User: The target is a MobQ family relaxase from Enterobacterales.

Target sequence: MAIFHQNFKILTRTTKDGKSKSSLYLAAYNNRERLTDELTGQTFDYTKKDDLYTNGIILPDGAPEHFRDRSTLWNSAERAESRKDSQLCRSFIVALPRELNGEQNEELLQQYIKKNFVKKGMCADYAIHGINSKNPHAHVMLTMREVNQHGFCAKKNRDWNKKQNMDIWRRSWAVS

Starting minibinder: SFEEEKEILKAIVDEFDLDELKFYFDLIESQLKYLRKLNKEGDEEIEKQIKENEELREYFKEKISKEAEKEIKKQNQ

This is the structural model for those sequences.
């Protein structure tokens, strides 16, 4: 039985300190990769960390296939956000059951992500860390805009931010 | 329950290195700014989320201080 903590965070582009945030920063960090934000030219490199077990991108039906490339996905998401204070992505952490192995945990996580987020039109980027540690867990990033064959739609789906959805998503993981 | 979920998250966070702690501290600060913007009219549920994130922020701040102290001691040895 999975025990779960989820605290959805919305990453915004601009902090109070005037520093710019980027979904490429979070994606590189979660996936232990080197990614470049094409809008700013900033490169984020977390390849020296070695606690990554596996990762993956799950796309809704009708999404462009090239969004399976992590750099393409998140740079496309950044380009879709024109405002300085834009919401760039959702992020959360889930605890994984210790009694399941890595393959079982990935299957469980993928089913949860597909059921609750991807079927609603979100693209998801997950990374499983610490699979052999005391506290195996996953980091998940979700796109803020619906997607079609041409890329991200102009309007955000505000229903995704409603409180009742967050409570449903928390409970769905707990019973999975 | 929230208390059980909080303890599980703390256990995960206890395994974070200093860079991970600082990274998520910044995310929590951004989330609090967002929530406070939404809370112009004193929504009770938003205030609850603000309180939960403030508690989490303090836990990360405590862990950052502890990990920074460990790094200083290692350099002095």
């Amino acid at each position: 039985m999975a025990i779960f903590h989820q605290n959805f965070k919305i990453l915004t582009r601009t902090t109070k300190d005037g520093k710019s945030k980027s979904s490429l920063y979070l994606a590189a960090y979660n996936n232990r990769e080197r990614l470049t934000d094409e809008l700013t030219g900033q490169t984020f490199d977390y390849t020296k960390k070695d606690d990554l077990y596996t990762n993956g991108i799950i796309l809704p039906d009708g999404a462009p296939e090239h969004f399976r490339d992590r750099s393409t996905l998140w740079n496309s998401a950044e380009r879709a956000e024109s405002r300085k204070d834009s919401q760039l992505c959702r992020s959360f952490i889930v605890a994984l059951p210790r009694e399941l192995n890595g393959e079982q945990n990935e299957e469980l996580l993928q089913q949860y992500i597909k059921k609750n987020f991807v079927k609603k039109g979100m693209c998801a980027d997950y990374a499983i860390h610490g699979i052999n540690s005391k506290n195996p867990h996953a980091h998940v990033m979700l796109t803020m805009r619906e997607v079609n064959q041409h890329g991200f739609c102009a309007k955000k789906n505000r229903d995704w931010n409603k409180k009742q959805n967050m409570d449903i998503w928390r409970r769905s993981w707990a019973v999975s | 329950s929230f208390e059980e979920e909080k303890e599980i998250l703390k256990a995960i966070v206890d395994e974070f290195d200093l860079d991970e702690l600082k990274f998520y501290f910044d995310l929590i600060e951004s989330q609090l700014k967002y929530l406070r913007k939404l809370n112009k009219e004193g929504d009770e549920e938003i205030e609850k989320q603000i309180k939960e994130n403030e508690e989490l922020r303090e836990y990360f701040k405590e862990k950052i201080s502890k990990e920074a102290e460990k790094e200083i001691k290692k350099q002095n040895q």

Advisor: All structures and binding effects discussed here are predicted rather than measured.

User: The binder's Ile12, in helix 1, rests against the target's Ala95, Asn135 and His137. Does a mutant with glutamate in place of Ile12 show enhanced affinity?

Advisor: No, predicted affinity is greatly diminished, and no reliable binding pose emerges. A charged group is probably costly to bury where a hydrocarbon side chain sat.

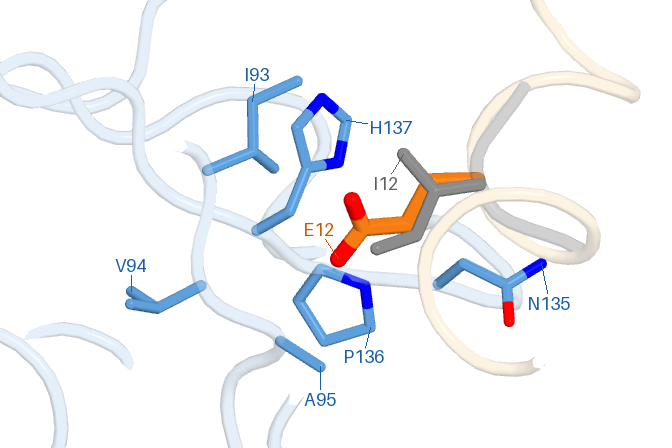
Glutamate (orange) in place of Ile12 (gray), overlaid on the earlier pose, with target residues including Ala95, Asn135 and His137 in blue. Here and below, any dashes link polar atoms that lie close in one sampled model; the description keeps to bonds found in a majority of the models.

User: With leucine in place of the same Ile12, is binding tightened or loosened?

Advisor: Loosened, by the look of the prediction, and the pose is again uncertain. Leucine matches isoleucine in size and greasiness, so where the side chain branches seems to matter.

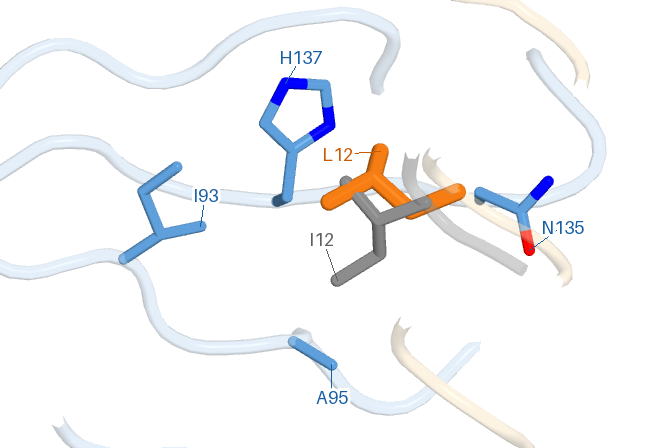
Leucine in place of Ile12, beside target Ile93, Ala95, Asn135 and His137.

User: In helix 2, the binder's Glu20 contacts target Tyr29 and forms a salt bridge with Arg32, but lies near the like-charged Asp51. Does tyrosine in place of Glu20 push affinity up or down?

Advisor: Up, as modelled, so this mutant becomes the parent sequence, the one on which swaps are made and judged. The pose shifts, and Tyr20 lies against target Leu26, Tyr29 and His139, hydrogen bonding to His139 while the binder's Tyr24 stops doing so. Covering this surface with a ring and removing the repulsion plausibly outweigh the lost salt bridge.

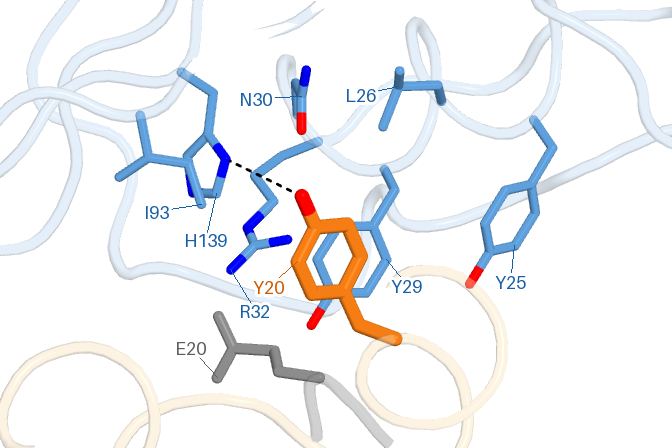
Tyrosine in place of Glu20, with target Leu26, Tyr29, Arg32 and His139.

User: The binder's Tyr24, also in helix 2, leans on target Lys9 and Ile93. I'm curious whether histidine in place of Tyr24 leaves the target bound more firmly.

Advisor: No, about as firmly in the prediction, and the parent sequence stays. Histidine only grazes those residues, suggesting that close packing here is not essential.

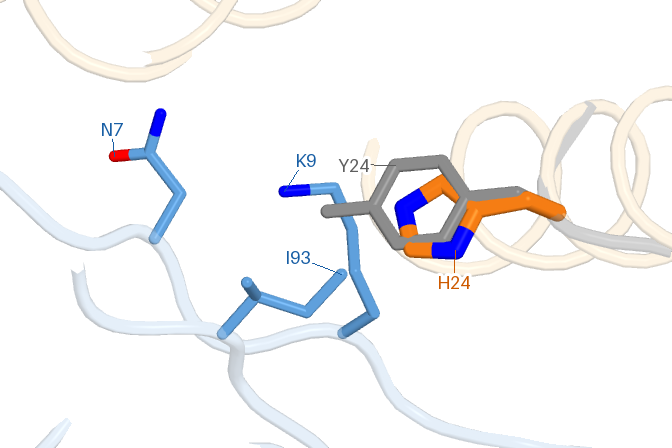
Histidine in place of Tyr24, near target Asn7, Lys9 and Ile93.

User: Assess whether threonine in place of Ile12, together with glutamine in place of Tyr24, is likely to gain or lose affinity. Ile12 currently touches target Ile93, Ala95 and His137, while Tyr24 meets Lys9 and Ile93.

Advisor: It is expected to lose affinity. Thr12 keeps only target His137, and Gln24 just brushes Lys9 and Leu26. Reduced nonpolar packing is a likely cause, though the swaps' effects cannot be separated.

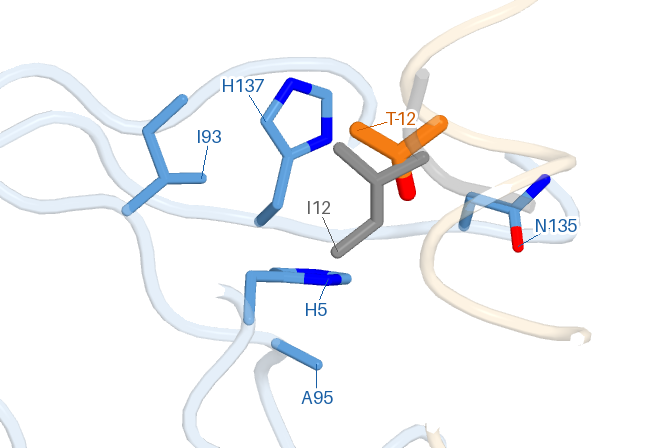
Threonine in place of Ile12, with target Ile93, Ala95 and His137.

User: In helix 3, the binder's Gln49 hydrogen bonds to the backbone of target Asn165. How does binding shift, if at all, with glutamate in place of Gln49?

Advisor: Predicted binding shifts upward, and Glu49 joins the parent sequence. It has no lasting target contact itself, but binder Asp19 gains a hydrogen bond to target Tyr46, and binder Gln31 gains one to the backbone of Phe8. The benefit may be indirect.

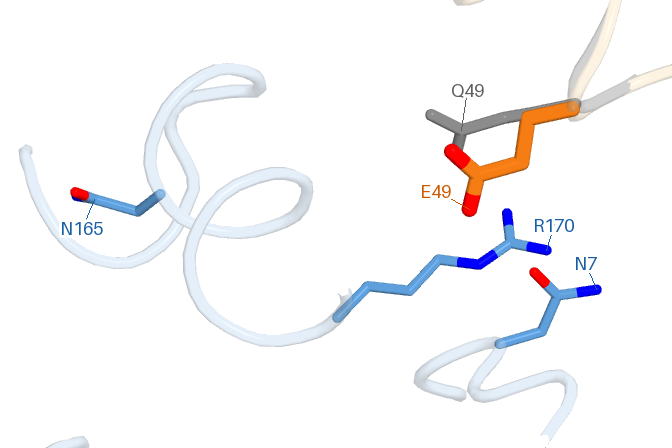
Glutamate in place of Gln49, with target Asn7, Asn165 and Arg170.

User: The binder's Ile12 now meets target Ala95, Asn135 and His137, and its loop residue Asp43 touches target Lys163. Does tryptophan in place of Ile12, plus glutamine in place of Asp43, enhance affinity?

Advisor: No, computed affinity falls sharply, with no dependable pose. Tryptophan is probably too bulky for this spot, although the loop swap may contribute.

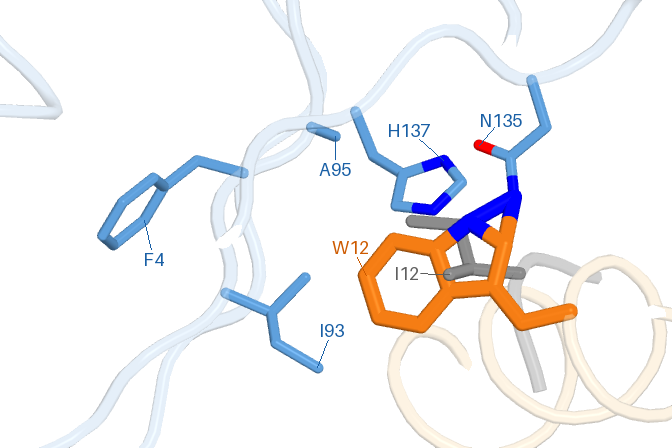
Tryptophan in place of Ile12, among target Phe4, Ala95, Asn135 and His137.

User: Against those same target residues, does valine in place of Ile12 tighten or loosen binding?

Advisor: It loosens it, going by the model. Valine holds on to target His137 but loses Ala95 and Asn135. It branches like isoleucine but is a carbon shorter, so reach appears to count along with shape.

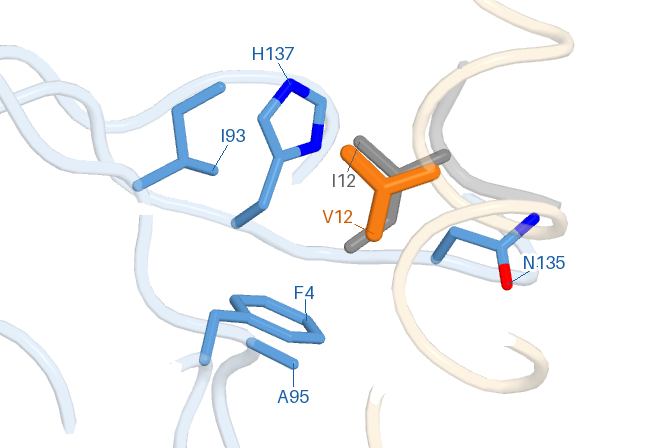
Valine in place of Ile12, with target Ala95, Asn135 and His137.

User: Neither the binder's Lys33, in helix 2, nor its Arg57, in helix 3, steadily touches the target. Do asparagine in place of Lys33 and leucine in place of Arg57 together push affinity up or down?

Advisor: Up, by prediction, and both enter the parent sequence. Neither new residue makes steady contact either. Elsewhere, binder Glu5 gains a hydrogen bond to target Asn7 and a salt bridge with Lys9, and binder Ile8 settles on Ala95, while binder Phe16 leaves target Ile93 and His139. The helices may sit a little differently, but neither swap can be credited alone.

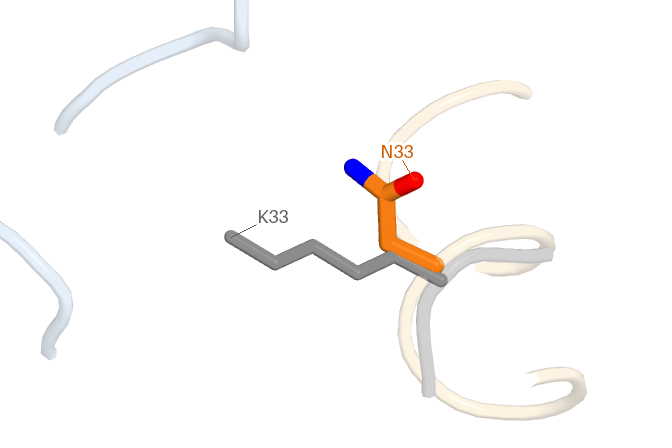
Asparagine in place of Lys33, with no target residue close enough to draw.

User: The binder's Glu49 now skims target Asn7 and Phe8. Does tyrosine in place of Glu49 leave the target bound more firmly?

Advisor: No, less firmly, as computed. Tyrosine lies against target Met166 and Asp167 and hydrogen bonds to the latter, but the pose shifts, and binder Glu5 and Ile8 lose their recent gains. The new contacts may come at the expense of helix 1.

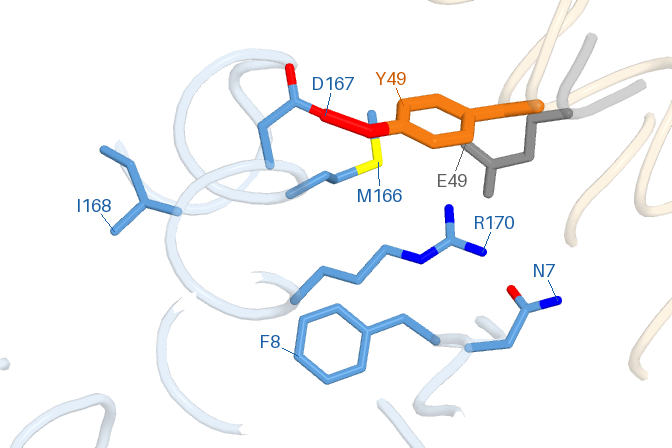
Tyrosine in place of Glu49, with target Asn7, Phe8, Met166 and Asp167.

User: The binder's Tyr20 now rests on target Tyr29, with a backbone hydrogen bond to Tyr25. Is methionine in place of Tyr20 likely to gain or lose affinity?

Advisor: A loss is predicted. Methionine keeps both interactions, so the local contacts don't explain it. Binder Glu5 and Ile8 again lose their recent gains, and a rigid ring may seat the binder better than a flexible chain does.

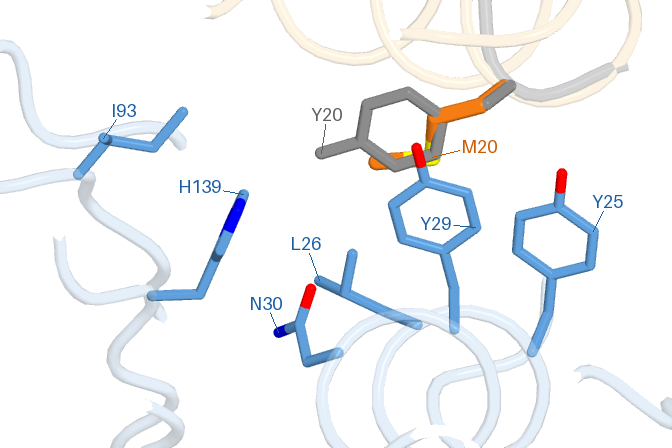
Methionine in place of Tyr20, near target Tyr25, Leu26, Tyr29 and His139.

User: In helix 2, the binder's Asp26 touches target Thr15 and forms salt bridges with Lys19 and Lys21. Can you tell me how binding shifts with histidine in place of Asp26?

Advisor: It shifts downward in the model. Histidine still touches target Thr15 and Lys21 and adds hydrogen bonds to Thr12, but the salt bridges vanish. This lysine-bearing loop apparently prefers a negative partner.

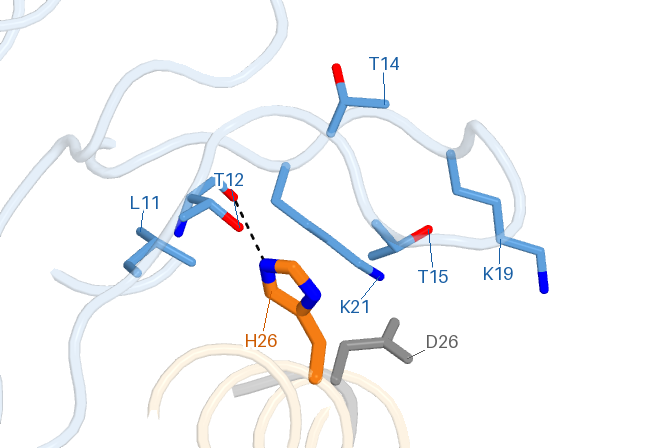
Histidine in place of Asp26, with target Thr12, Thr15, Lys19 and Lys21.

User: The binder's loop residue Asp17 grazes target Tyr25, Tyr46 and Lys49. Its Gln31, in helix 2, lies against target Lys9 and hydrogen bonds to the backbone of Phe8 and Ile10. Does leucine in place of Asp17, with aspartate in place of Gln31, enhance affinity?

Advisor: No, predicted affinity is much diminished, and the mutant cannot be placed reliably. Aspartate is shorter than glutamine and lacks its hydrogen bond donor, which could break the backbone pairing, but Leu17 may share the blame.

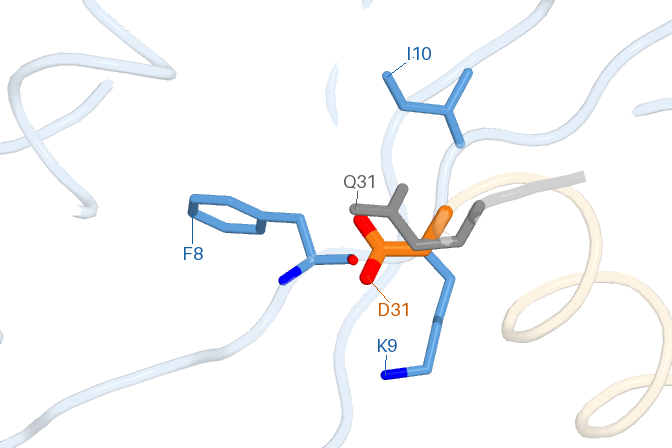
Aspartate in place of Gln31, overlaid on the earlier pose, with target Phe8, Lys9 and Ile10.

User: With only leucine in place of Gln31, facing that same stretch of target, is binding tightened or loosened?

Advisor: Loosened, the prediction suggests. Leucine still meets target Lys9, but its side chain cannot hydrogen bond to the backbone, which probably accounts for the loss. Helix 1 contacts also rearrange.

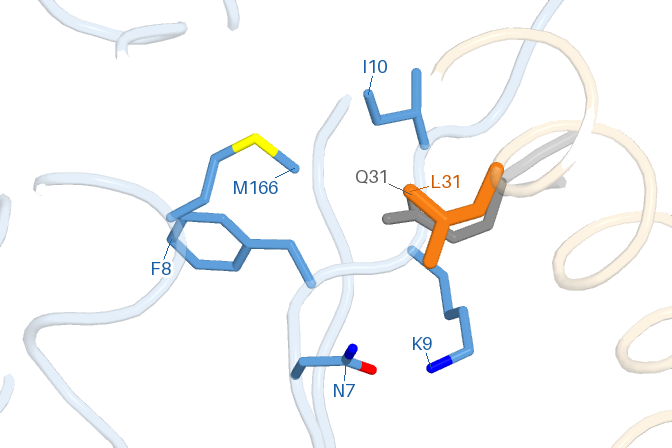
Leucine in place of Gln31, beside target Phe8, Lys9 and Ile10.

User: The binder's Phe23, in helix 2, nestles among target Leu11, Lys21, Tyr25 and Leu26. Does methionine in place of Phe23 move affinity up or down?

Advisor: Down, as modelled. Methionine retains target Lys21 and Tyr25 but loses both leucines. The broad ring likely fills this hydrophobic patch more completely.

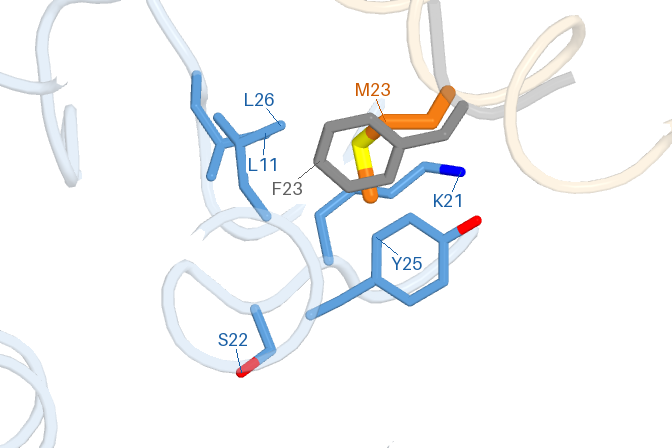
Methionine in place of Phe23, among target Leu11, Lys21, Tyr25 and Leu26.

User: Returning to the binder's Gln31 and its bonds to the target backbone, does arginine in place of Gln31 give a firmer hold than the parent sequence?

Advisor: No, the predicted hold is far weaker. Arginine finds no stable target contact, and binder Ser30 loses its hydrogen bond to target Thr12. A long, positive side chain probably fits poorly beside target Lys9.

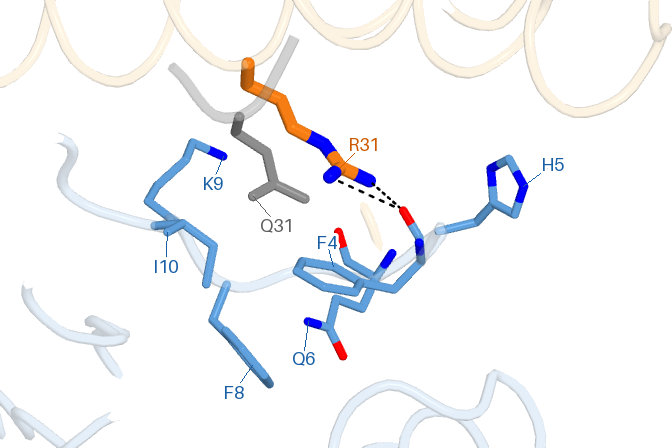
Arginine in place of Gln31, with target Phe8, Lys9 and Ile10.

User: The binder's Glu45, in helix 3, now has no persistent target contact. How does binding shift, if at all, with asparagine in place of Glu45?

Advisor: It doesn't appreciably shift in the prediction, so the parent sequence keeps Glu45. Asparagine makes no persistent contact either, suggesting that this position contributes little.

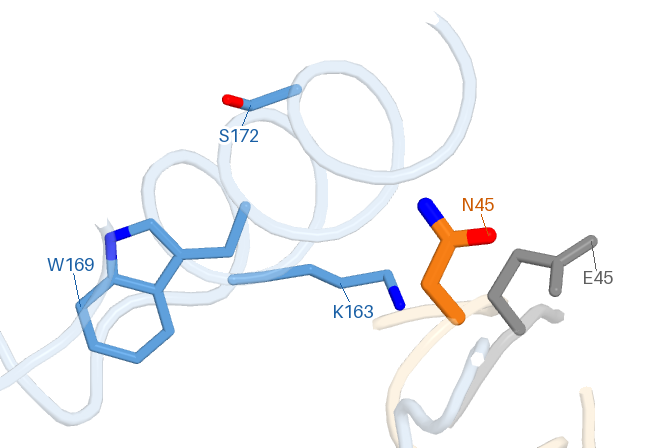
Asparagine in place of Glu45, with target Lys163, Trp169 and Ser172.

User: Which design comes out best overall?

Advisor: The one with tyrosine in place of Glu20, asparagine in place of Lys33, glutamate in place of Gln49 and leucine in place of Arg57. It is predicted to bind far better than the starting design, and its interface is modelled with confidence.

Final sequence: SFEEEKEILKAIVDEFDLDYLKFYFDLIESQLNYLRKLNKEGDEEIEKEIKENEELLEYFKEKISKEAEKEIKKQNQ

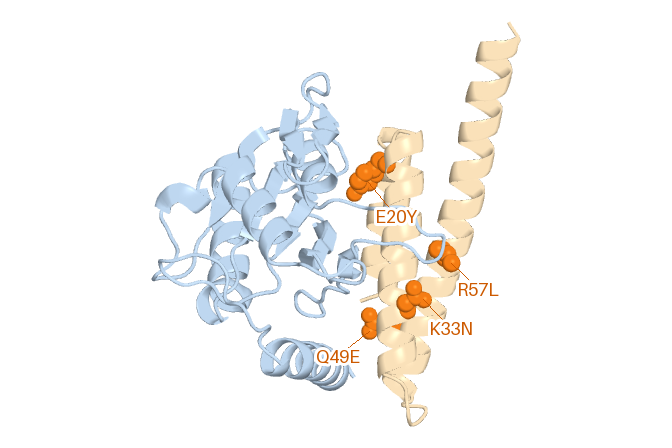
The whole final complex, with the target pale blue, the binder pale orange and side chains that differ from the start as orange spheres.

User: What does this target want from a binder?

Advisor: The predictions favor an interface carried by helices 1 and 2. In helix 1, they favor isoleucine at position 12 against target Asn135 and His137, accompanied by Ile8 on target Ala95 and Glu5 paired with target Lys9. In helix 2, they favor aromatic rings at 20 and 23 against the target helix bearing Tyr25, Leu26 and Tyr29, a negative charge at 26 for target Lys19 and Lys21, and glutamine at 31 to bond with the backbone of target Phe8 and Ile10.

Binder position 24 tolerates histidine, and 45 tolerates asparagine. Glu49 and the Asn33 and Leu57 pair seem to help indirectly. The predictions argue against changing the size, shape or charge of position 12, trading the rings at 20 or 23 for methionine, and giving up the charge at 26 or the amide at 31. They also disfavor tyrosine at 49, where new contacts come with the loss of others.